Refining a nanobody against a Nocardia DUF732 protein

The target was a DUF732 domain-containing protein from Nocardia, and the sequence used may represent just one domain of it.

Target sequence: EAPERPQPVPTEAVPPADTSGLSAKDKRFLDELAKQGITPSTPDIALSIGAYVCQGTAAGASDQDLMTFVNAMAGSDPSFDPSKMPVEKAGQIYITTARATYCQ

Starting nanobody: QVKLEESGGGLVQAGRSLRLSCAASEHISSLNFMGWFRQAPGKERESVAVIMVDLGLTSYADSVKGRFTISRDNAKKTLYLQMNSLKPEDTAVYYCAAVSFSNLGKISWGQGTQVTVSS

A model of the two together, with the target as the first chain:
């Protein structure tokens, strides 16, 4: 009768984004982004970008069109540091990585 | 294919405010992304503010953070950009853009509305 779960155990560190609902494919995509220097402020941002890349690619979107929203989201992410990586490089990494991992 | 129509541009003095509107032909819930972009003469088009509609997640260019606010009115199928504390460098043609869930391969662009900020 009480709530199913009163509370998950809190953590002291910034928790990893809620990975309990992420597939192995999702995690592989996020891991590969991290290897390339991209650590999104939340997984939801990266997964939404990845989904857009995959579905847009399948629908015939040009890289230029994909980069329009991908660059906007990547460059505006609070965790993104343009002094360490140009936003266009981040956008290309998102597109390339999604196609190699998330879209498979 | 979503159609977008911007309005609200004009000539204003620096320090003043404008609100841009973008009327969409589809309900906002059918759109994946919406956003405002701008292009000043001789420059490339740049993002200003975007929203991932399902997440309600908004992102802003650093040059407009704290001054511009993106918002929406689902009942009116309208995206807004509130532009406060306008500066001459905000002068540009402002474009509304959207990606519909029904056609993720194509960005729909409005025709643009001119914003001119005089010093």
């Amino acid at each position: 009768e009480a709530p199913e779960r009163p509370q998950p155990v809190p953590t002291e560190a910034v928790p990893p984004a809620d990975t309990s609902g992420l597939s192995a494919k999702d995690k592989r995509f996020l891991d590969e982004l991290a290897k390339q220097g991209i650590t999104p402020s939340t997984p939801d941002i990266a997964l939404s970008i990845g989904a857009y890349v995959c579905q847009g690619t399948a629908a015939g979107a040009s890289d230029q069109d994909l980069m329009t929203f991908v660059n906007a989201m990547a460059g505006s992410d609070p965790s993104f540091d343009p002094s360490k990586m140009p936003v266009e490089k981040a956008g290309q990494i998102y597109i390339t990585t999604a196609r190699a991992t998330y879209c498979q | 294919q979503v159609k977008l129509e911007e309005s609200g541009g004009g000539l204003v003095q620096a320090g003043r405010s404008l609100r841009l509107s973008c009327a969409a032909s589809e309900h906002i819930s059918s759109l994946n992304f919406m956003g405002w972009f701008r292009q000043a003469p001789g420059k490339e088009r740049e993002s200003v503010a975007v929203i991932m509609v399902d997440l309600g997640l908004t992102s802003y260019a650093d040059s407009v953070k704290g001054r511009f606010t993106i918002s929406r009115d689902n009942a009116k199928k309208t995206l807004y950009l509130q532009m406060n504390s306008l500066k001459p460098e905000d002068t540009a043609v402002y474009y509304c853009a959207a990606v519909s869930f029904s056609n993720l391969g194509k960005i729909s662009w409005g025709q643009g509305t001119q914003v001119t900020v005089s010093s």

The site was mostly helical. In the starting complex, the nanobody covered the target's Y52, F69, A72 and M73, along with I45, S48, Q55, D65, T68 and S76, using its three binding loops (CDR1 to CDR3) and part of its framework. Residues are numbered sequentially along each chain, without an antibody numbering scheme.

All structures and changes in binding described here were predicted by computation, and none was observed in an experiment. Each mutant was made from the best nanobody so far, called the reference, and compared with it.

The first mutant, G105L in CDR3, was predicted to diminish binding. The glycine had lain lightly against target G56, A59, A61 and D65, whereas the leucine only grazed target Q55. A hydrophobic side chain pays off mainly when it is buried, and this one apparently found little cover. The starting nanobody remained the reference.

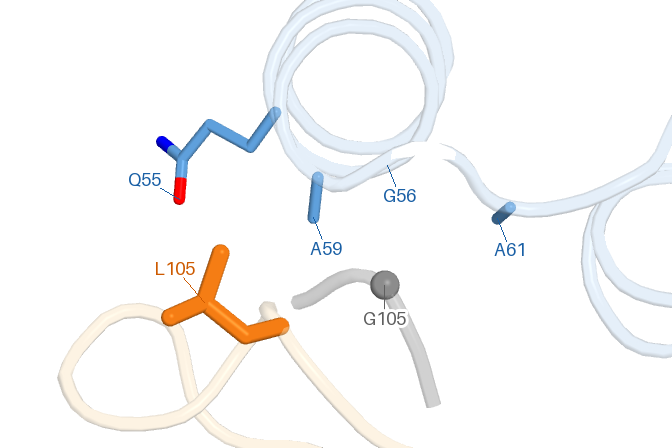
G105L beside target Q55, G56, A59 and A61, with the old side chain in gray, the new one in orange and target residues in blue. Dashes in these pictures mark polar contacts in a single prediction; the text follows the consensus of the predictions, so the two can differ.

With M52Q in CDR2, computed binding went up. The methionine had rested against target S48 and M73, while the glutamine made only faint contact with S48. An amide may suit the neighborhood of a serine hydroxyl, but the modelled contacts did not explain the gain. M52Q was carried into the reference.

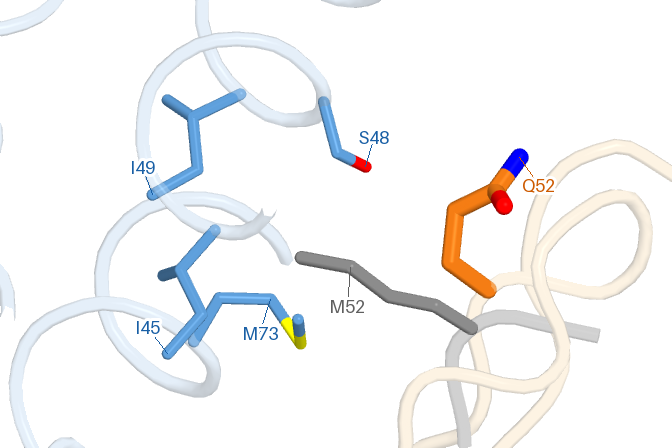
M52Q with target I45, S48, I49 and M73.

L57F, also in CDR2, was strongly disfavored by the calculation. The leucine had lain against target D44 and I45. The phenylalanine kept I45 and reached target P78, but the whole nanobody shifted, bringing its L55 against target I45 and its S59 against target S76. The rigid ring may not have fitted in the original orientation, and the mutation was dropped.

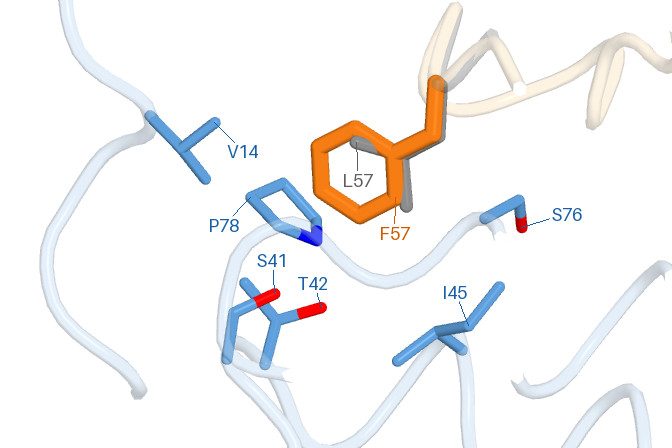
L57F near target T42, I45, S76 and P78, with the old binder superimposed on the new pose.

The CDR3 mutation I107T was predicted to be harmful. Isoleucine had fitted against target D65, T68 and F69, and the smaller, more polar threonine merely brushed them. Contacts appeared elsewhere, including a hydrogen bond from nanobody N32 to target Q55, but they seemingly could not replace the lost nonpolar packing. I107 was retained.

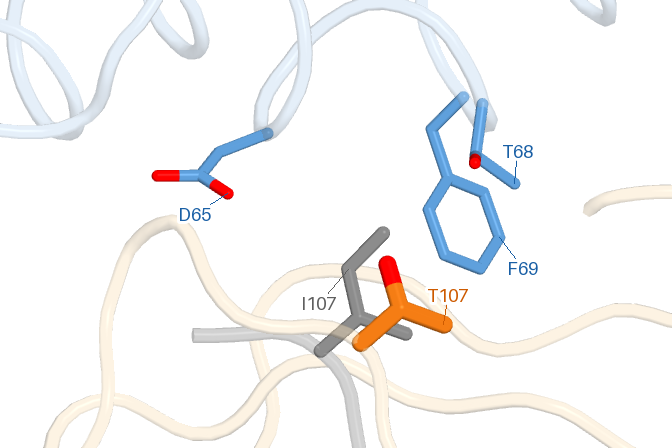
I107T with target D65, T68 and F69.

Pairing A98G with I107T in CDR3 also gave a mutant less likely to bind than the reference, by the model. Position 98 was only marginally in touch with target F69 as either alanine or glycine, and T107 again sat loosely over target D65, T68 and F69. Since I107T had been unfavorable alone, it could account for the result, leaving the effect of A98G unclear. Neither was kept.

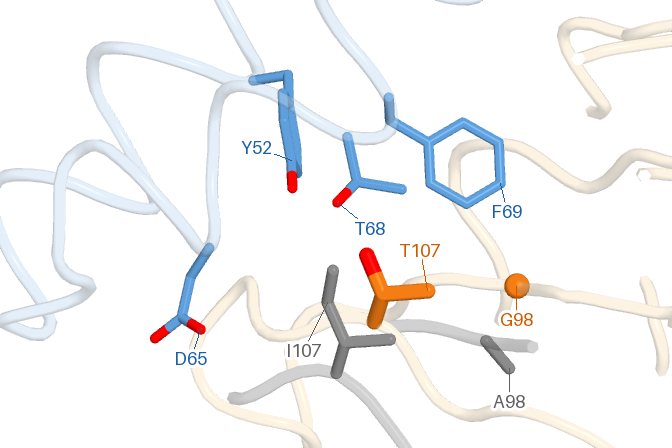
A98G and I107T with target Y52, D65, T68 and F69.

Computed binding fell sharply when V50Y in CDR2 was combined with A98F in CDR3. The valine had nestled among target F69, A72 and M73, but the tyrosine retained only M73, and F98 found no stable partner. The pose moved, and nanobody F37 lost target T68 while gaining A72. Crowding by the added rings was a plausible cause, although their effects could not be separated. Both were discarded.

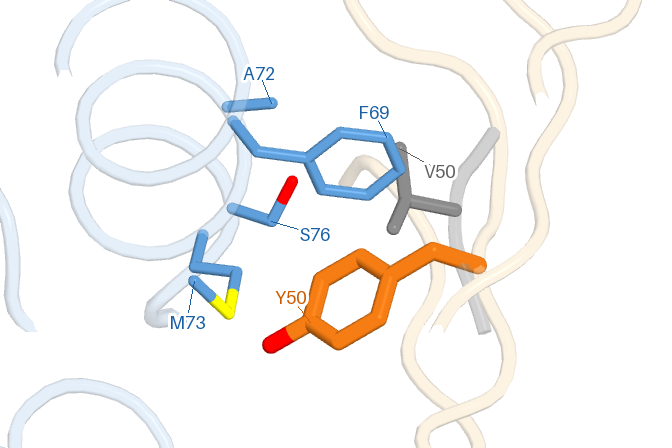
V50Y with target F69, A72, M73 and S76.

G105W was disfavored by the calculation. Where the glycine had skimmed target A59, G60, A61 and D65, the tryptophan lay against target Y52 and Q55. Meanwhile, nanobody V50 lost target A72, and nanobody I107 lost target D65. The large ring may have made its own contacts at the expense of others, and the reference stayed as it was.

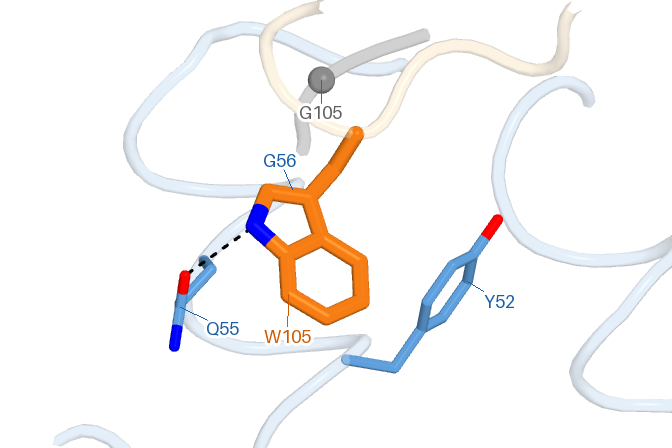
G105W with target Y52, Q55 and G56, the old binder overlaid on the new pose.

The model predicted that S59I in CDR2 would diminish binding. Besides touching target M73, the serine had formed hydrogen bonds to target S76 and the backbone of target A72. Isoleucine made contact with target I45, M73 and S76, but it has no hydroxyl to maintain those bonds. The added hydrophobic surface apparently did not compensate, so S59 stayed.

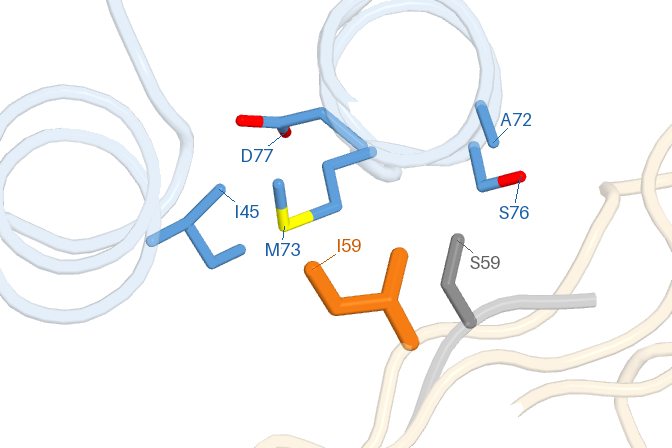
S59I among target I45, A72, M73, S76 and D77.

Together, G35W in CDR1 and L104N in CDR3 were predicted to be very harmful. In the reference, G35 had just reached target F69, and L104 had leaned on target Q55. The mutant could not be placed reliably on the target, so it had no trustworthy contacts to compare. A tryptophan might well overfill the space left by a glycine, but neither mutation was tested alone, and neither was adopted.

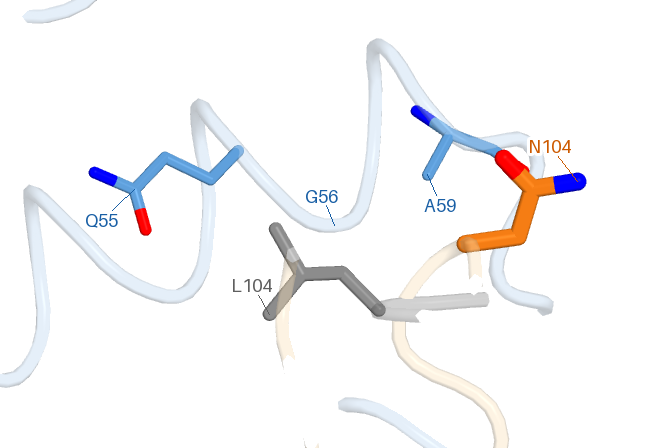
L104N with target Q55, G56 and A59, the mutant superimposed on the reference pose.

F33I in CDR1 was predicted to boost binding. Isoleucine touched the same target residues as phenylalanine had: Y52, F69 and M73. Around it, nanobody N32 gained a hydrogen bond to target Q55, and nanobody Q52 bonded to both the side chain and backbone of target S48, although nanobody V50 and V99 lost some packing. The smaller hydrophobe may have let its polar neighbors settle into better positions. F33I joined M52Q in the reference.

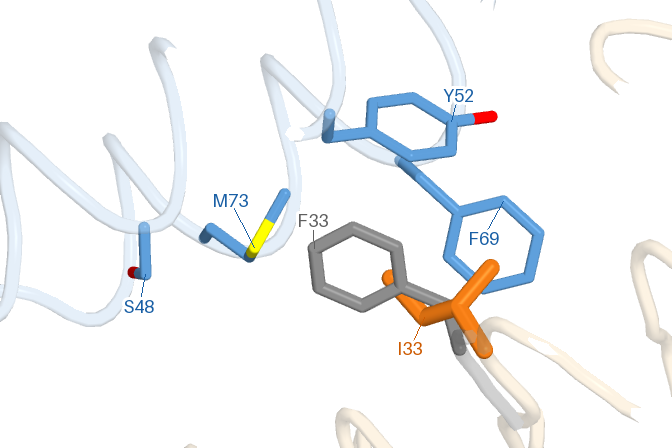
F33I with target S48, Y52, F69 and M73.

Q52D made the nanobody much less likely to bind, by the model. Aspartate still formed a hydrogen bond with target S48, but lost the glutamine's bond to that residue's backbone and its contact with target M73. Aspartate is shorter, lacks the amide's hydrogen bond donor and carries a charge that is costly to bury, any of which could have mattered. Q52 was kept.

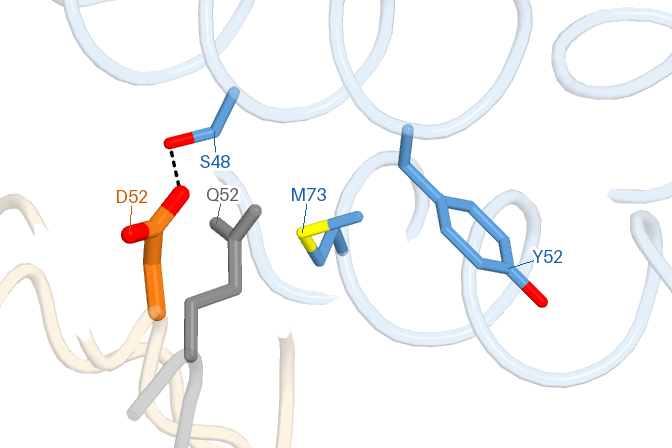
Q52D with target S48, Y52 and M73.

Computed binding also went down with Q52E. Glutamate has the reach of glutamine, yet it held no lasting contact with target S48, M73 or any other target residue. New packing of nanobody F101 against target Y52, Q55 and G56 did not rescue it. Taken together, the acidic mutants suggested that length alone was insufficient and that the neutral amide mattered. The reference was unchanged.

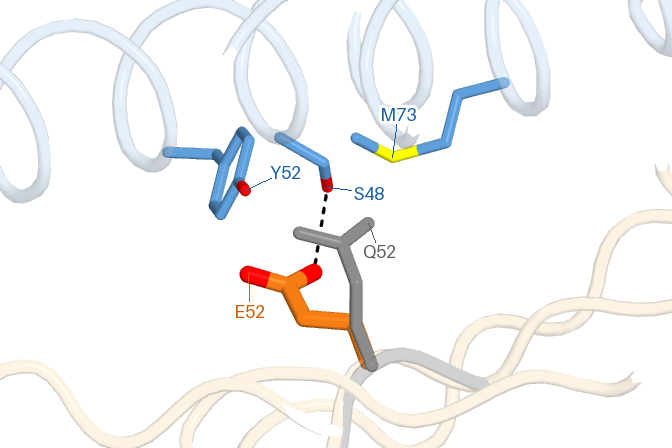
Q52E with target S48, Y52 and M73.

G105L was then tried on the reference carrying M52Q and F33I, and was predicted to be harmless, with no clear benefit. The glycine had been in slight contact with target G56, A61 and D65. This time the leucine settled against target A59, G60 and A61, where a helix gives way to a loop. That placement may explain why the earlier penalty vanished, and it showed how a mutation's predicted effect can depend on its background. It was not carried forward.

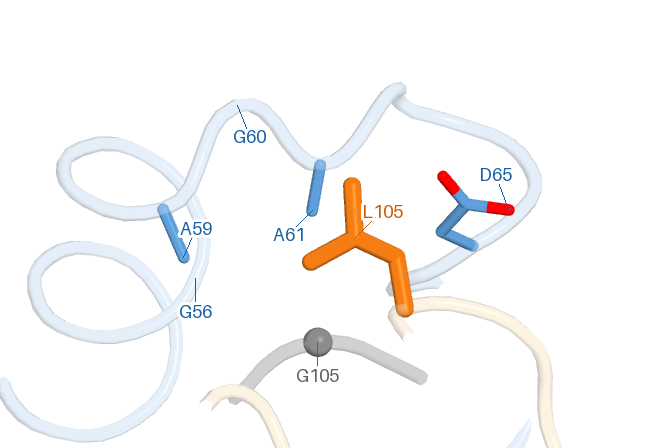
G105L with target G56, A59, G60, A61 and D65.

The calculation favored M34A in CDR1. Methionine and alanine alike were only at the fringe of target F69, and nanobody A97 lost its contact with that ring, so the contacts offered no explanation. This position usually points into a nanobody's core, and the effect may have come indirectly through the shape of the loop. M34A became part of the reference.

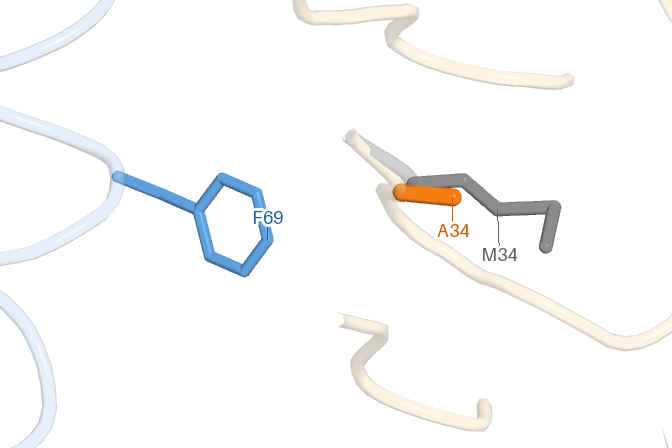
M34A with target F69.

For I33P, the prediction was diminished binding. Proline preserved the contacts with target Y52 and F69 but no longer reached target M73, which both isoleucine and phenylalanine had touched. It also restricts the backbone and removes an amide hydrogen. Either the shorter reach or the altered loop could have been responsible, and I33 remained.

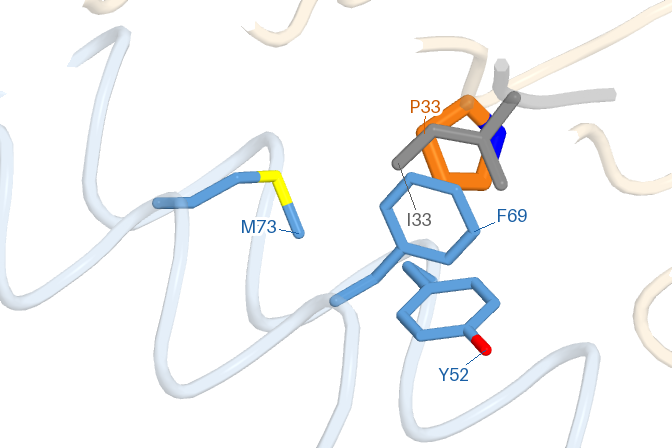
I33P with target Y52, F69 and M73.

I107Y brought a large drop in computed binding. Isoleucine had covered target T68 and F69. Tyrosine lay against target D65 and T68 and formed a hydrogen bond with T68, while nanobody K106 gained a salt bridge to D65, but position 107 no longer touched F69. As with threonine, a looser hold on that ring accompanied a poorer prediction, suggesting that it mattered more than the new polar contacts. The mutation was rejected.

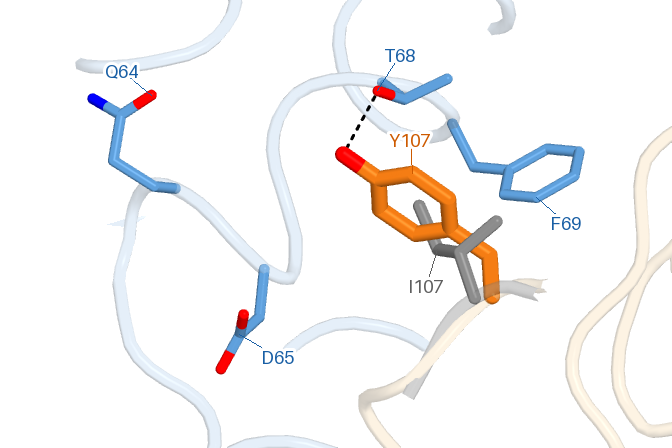
I107Y with target Q64, D65, T68 and F69.

A98Y, on its own, was predicted to be very harmful. The alanine had been just within reach of target F69, whereas the tyrosine had no consistent contact with the target. Nearby, nanobody V99 and F101 gained target Y52, and nanobody L104 lost target Q55. A bulky ring at the base of CDR3 may have rearranged the loop, which would also fit the earlier mutant containing A98F. Alanine was retained.

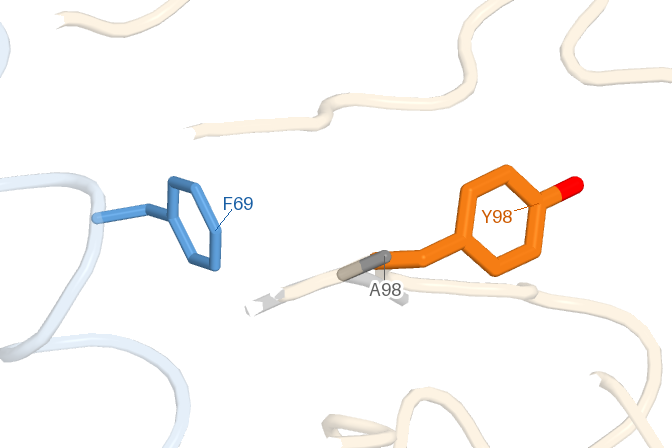
A98Y with target F69.

The combination of L57K in CDR2 and G105R in CDR3 was predicted to be helpful. In this reference, L57 had only grazed target S48. The lysine formed a salt bridge with target D44 and lay along target I45 and S48. The arginine rested against target A59, G60 and A61, where glycine had merely brushed A61 and D65, and nanobody L104 lost target Q55. Long, flexible side chains can pack with their carbon stems while leaving their charges accessible, which may have suited both edges of the site. The gain could not be assigned to either mutation, and both entered the reference.

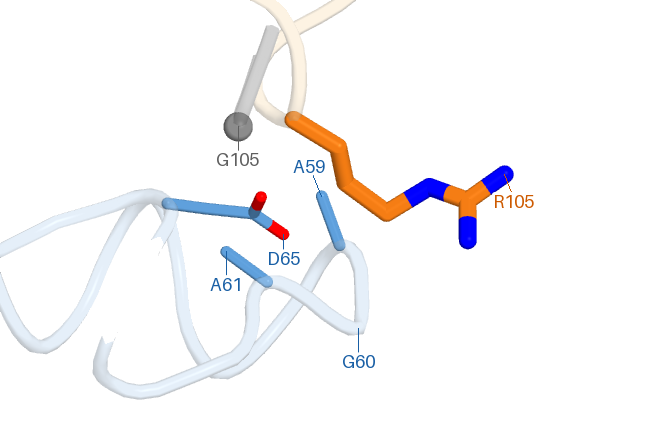
G105R with target A59, G60, A61 and D65.

L104D left computed binding about the same. The leucine had touched target A59, and the aspartate made no persistent contact. Elsewhere, nanobody D54 gained a hydrogen bond to target Q55, and nanobody A97 and F101 met target F69 and Y52, respectively. Either the leucine contributed little or these adjustments offset its loss. The reference kept L104.

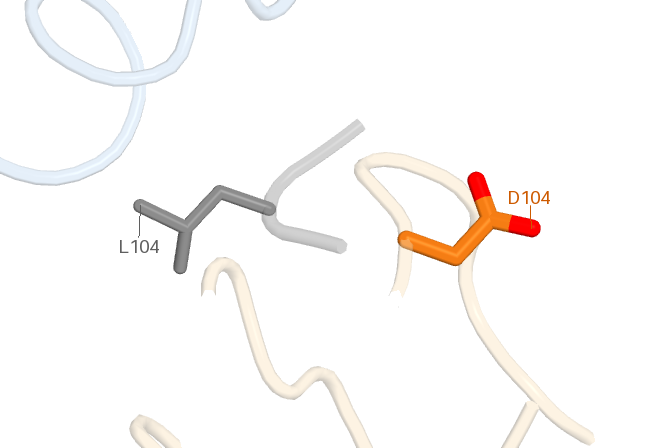
L104D with the old binder overlaid on the new pose and no target residue close enough to be drawn.

The best design overall carried F33I, M34A, M52Q, L57K and G105R. It was predicted to bind far better than the starting nanobody, and its interface was modelled with confidence.

Final nanobody: QVKLEESGGGLVQAGRSLRLSCAASEHISSLNIAGWFRQAPGKERESVAVIQVDLGKTSYADSVKGRFTISRDNAKKTLYLQMNSLKPEDTAVYYCAAVSFSNLRKISWGQGTQVTVSS

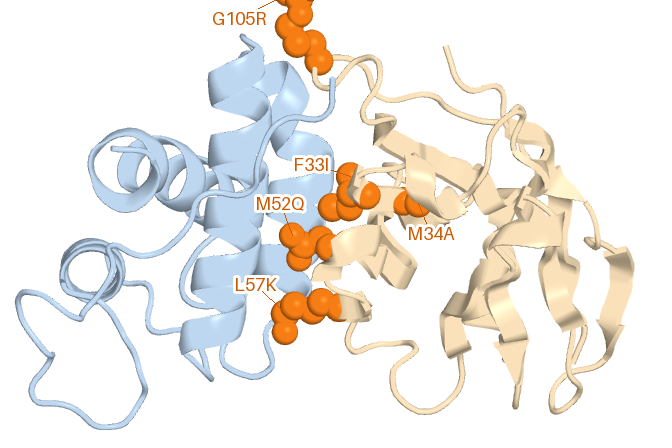
The whole final complex, with the target in pale blue, the nanobody in pale orange and side chains that differ from the start as orange spheres.

For this target, the predictions favored a closely fitted hydrophobic center around its F69, supplied by nanobody I33, F37, V50, V99 and I107, with nanobody W109 against target T68. Isoleucine was the preferred residue tried at both 33, where it spanned target Y52, F69 and M73, and 107, where it covered target T68 and F69. Alanine was favored at nanobody positions 34 and 98, which had little direct contact.

Around that center, the predictions favored polar side chains matched to their partners: a neutral amide at nanobody position 52 for target S48, and serine over isoleucine at 59. In the final model, nanobody N32 also bonded to target Q55, and nanobody Y60 and K65 to target S76. At the edges, lysine at 57 facing target D44 and arginine at 105 against target A59 to A61 were favored as a pair, while position 104 tolerated aspartate.

The predictions argued against acidic residues at nanobody position 52, proline at 33, threonine at 107 and added aromatic rings at 57, 98, 105 or 107. Rings at 35 and 50 were also suspect, though tested only in combinations. New contacts were generally a poor trade in the model when they came with a shifted pose or a weaker hold on target F69.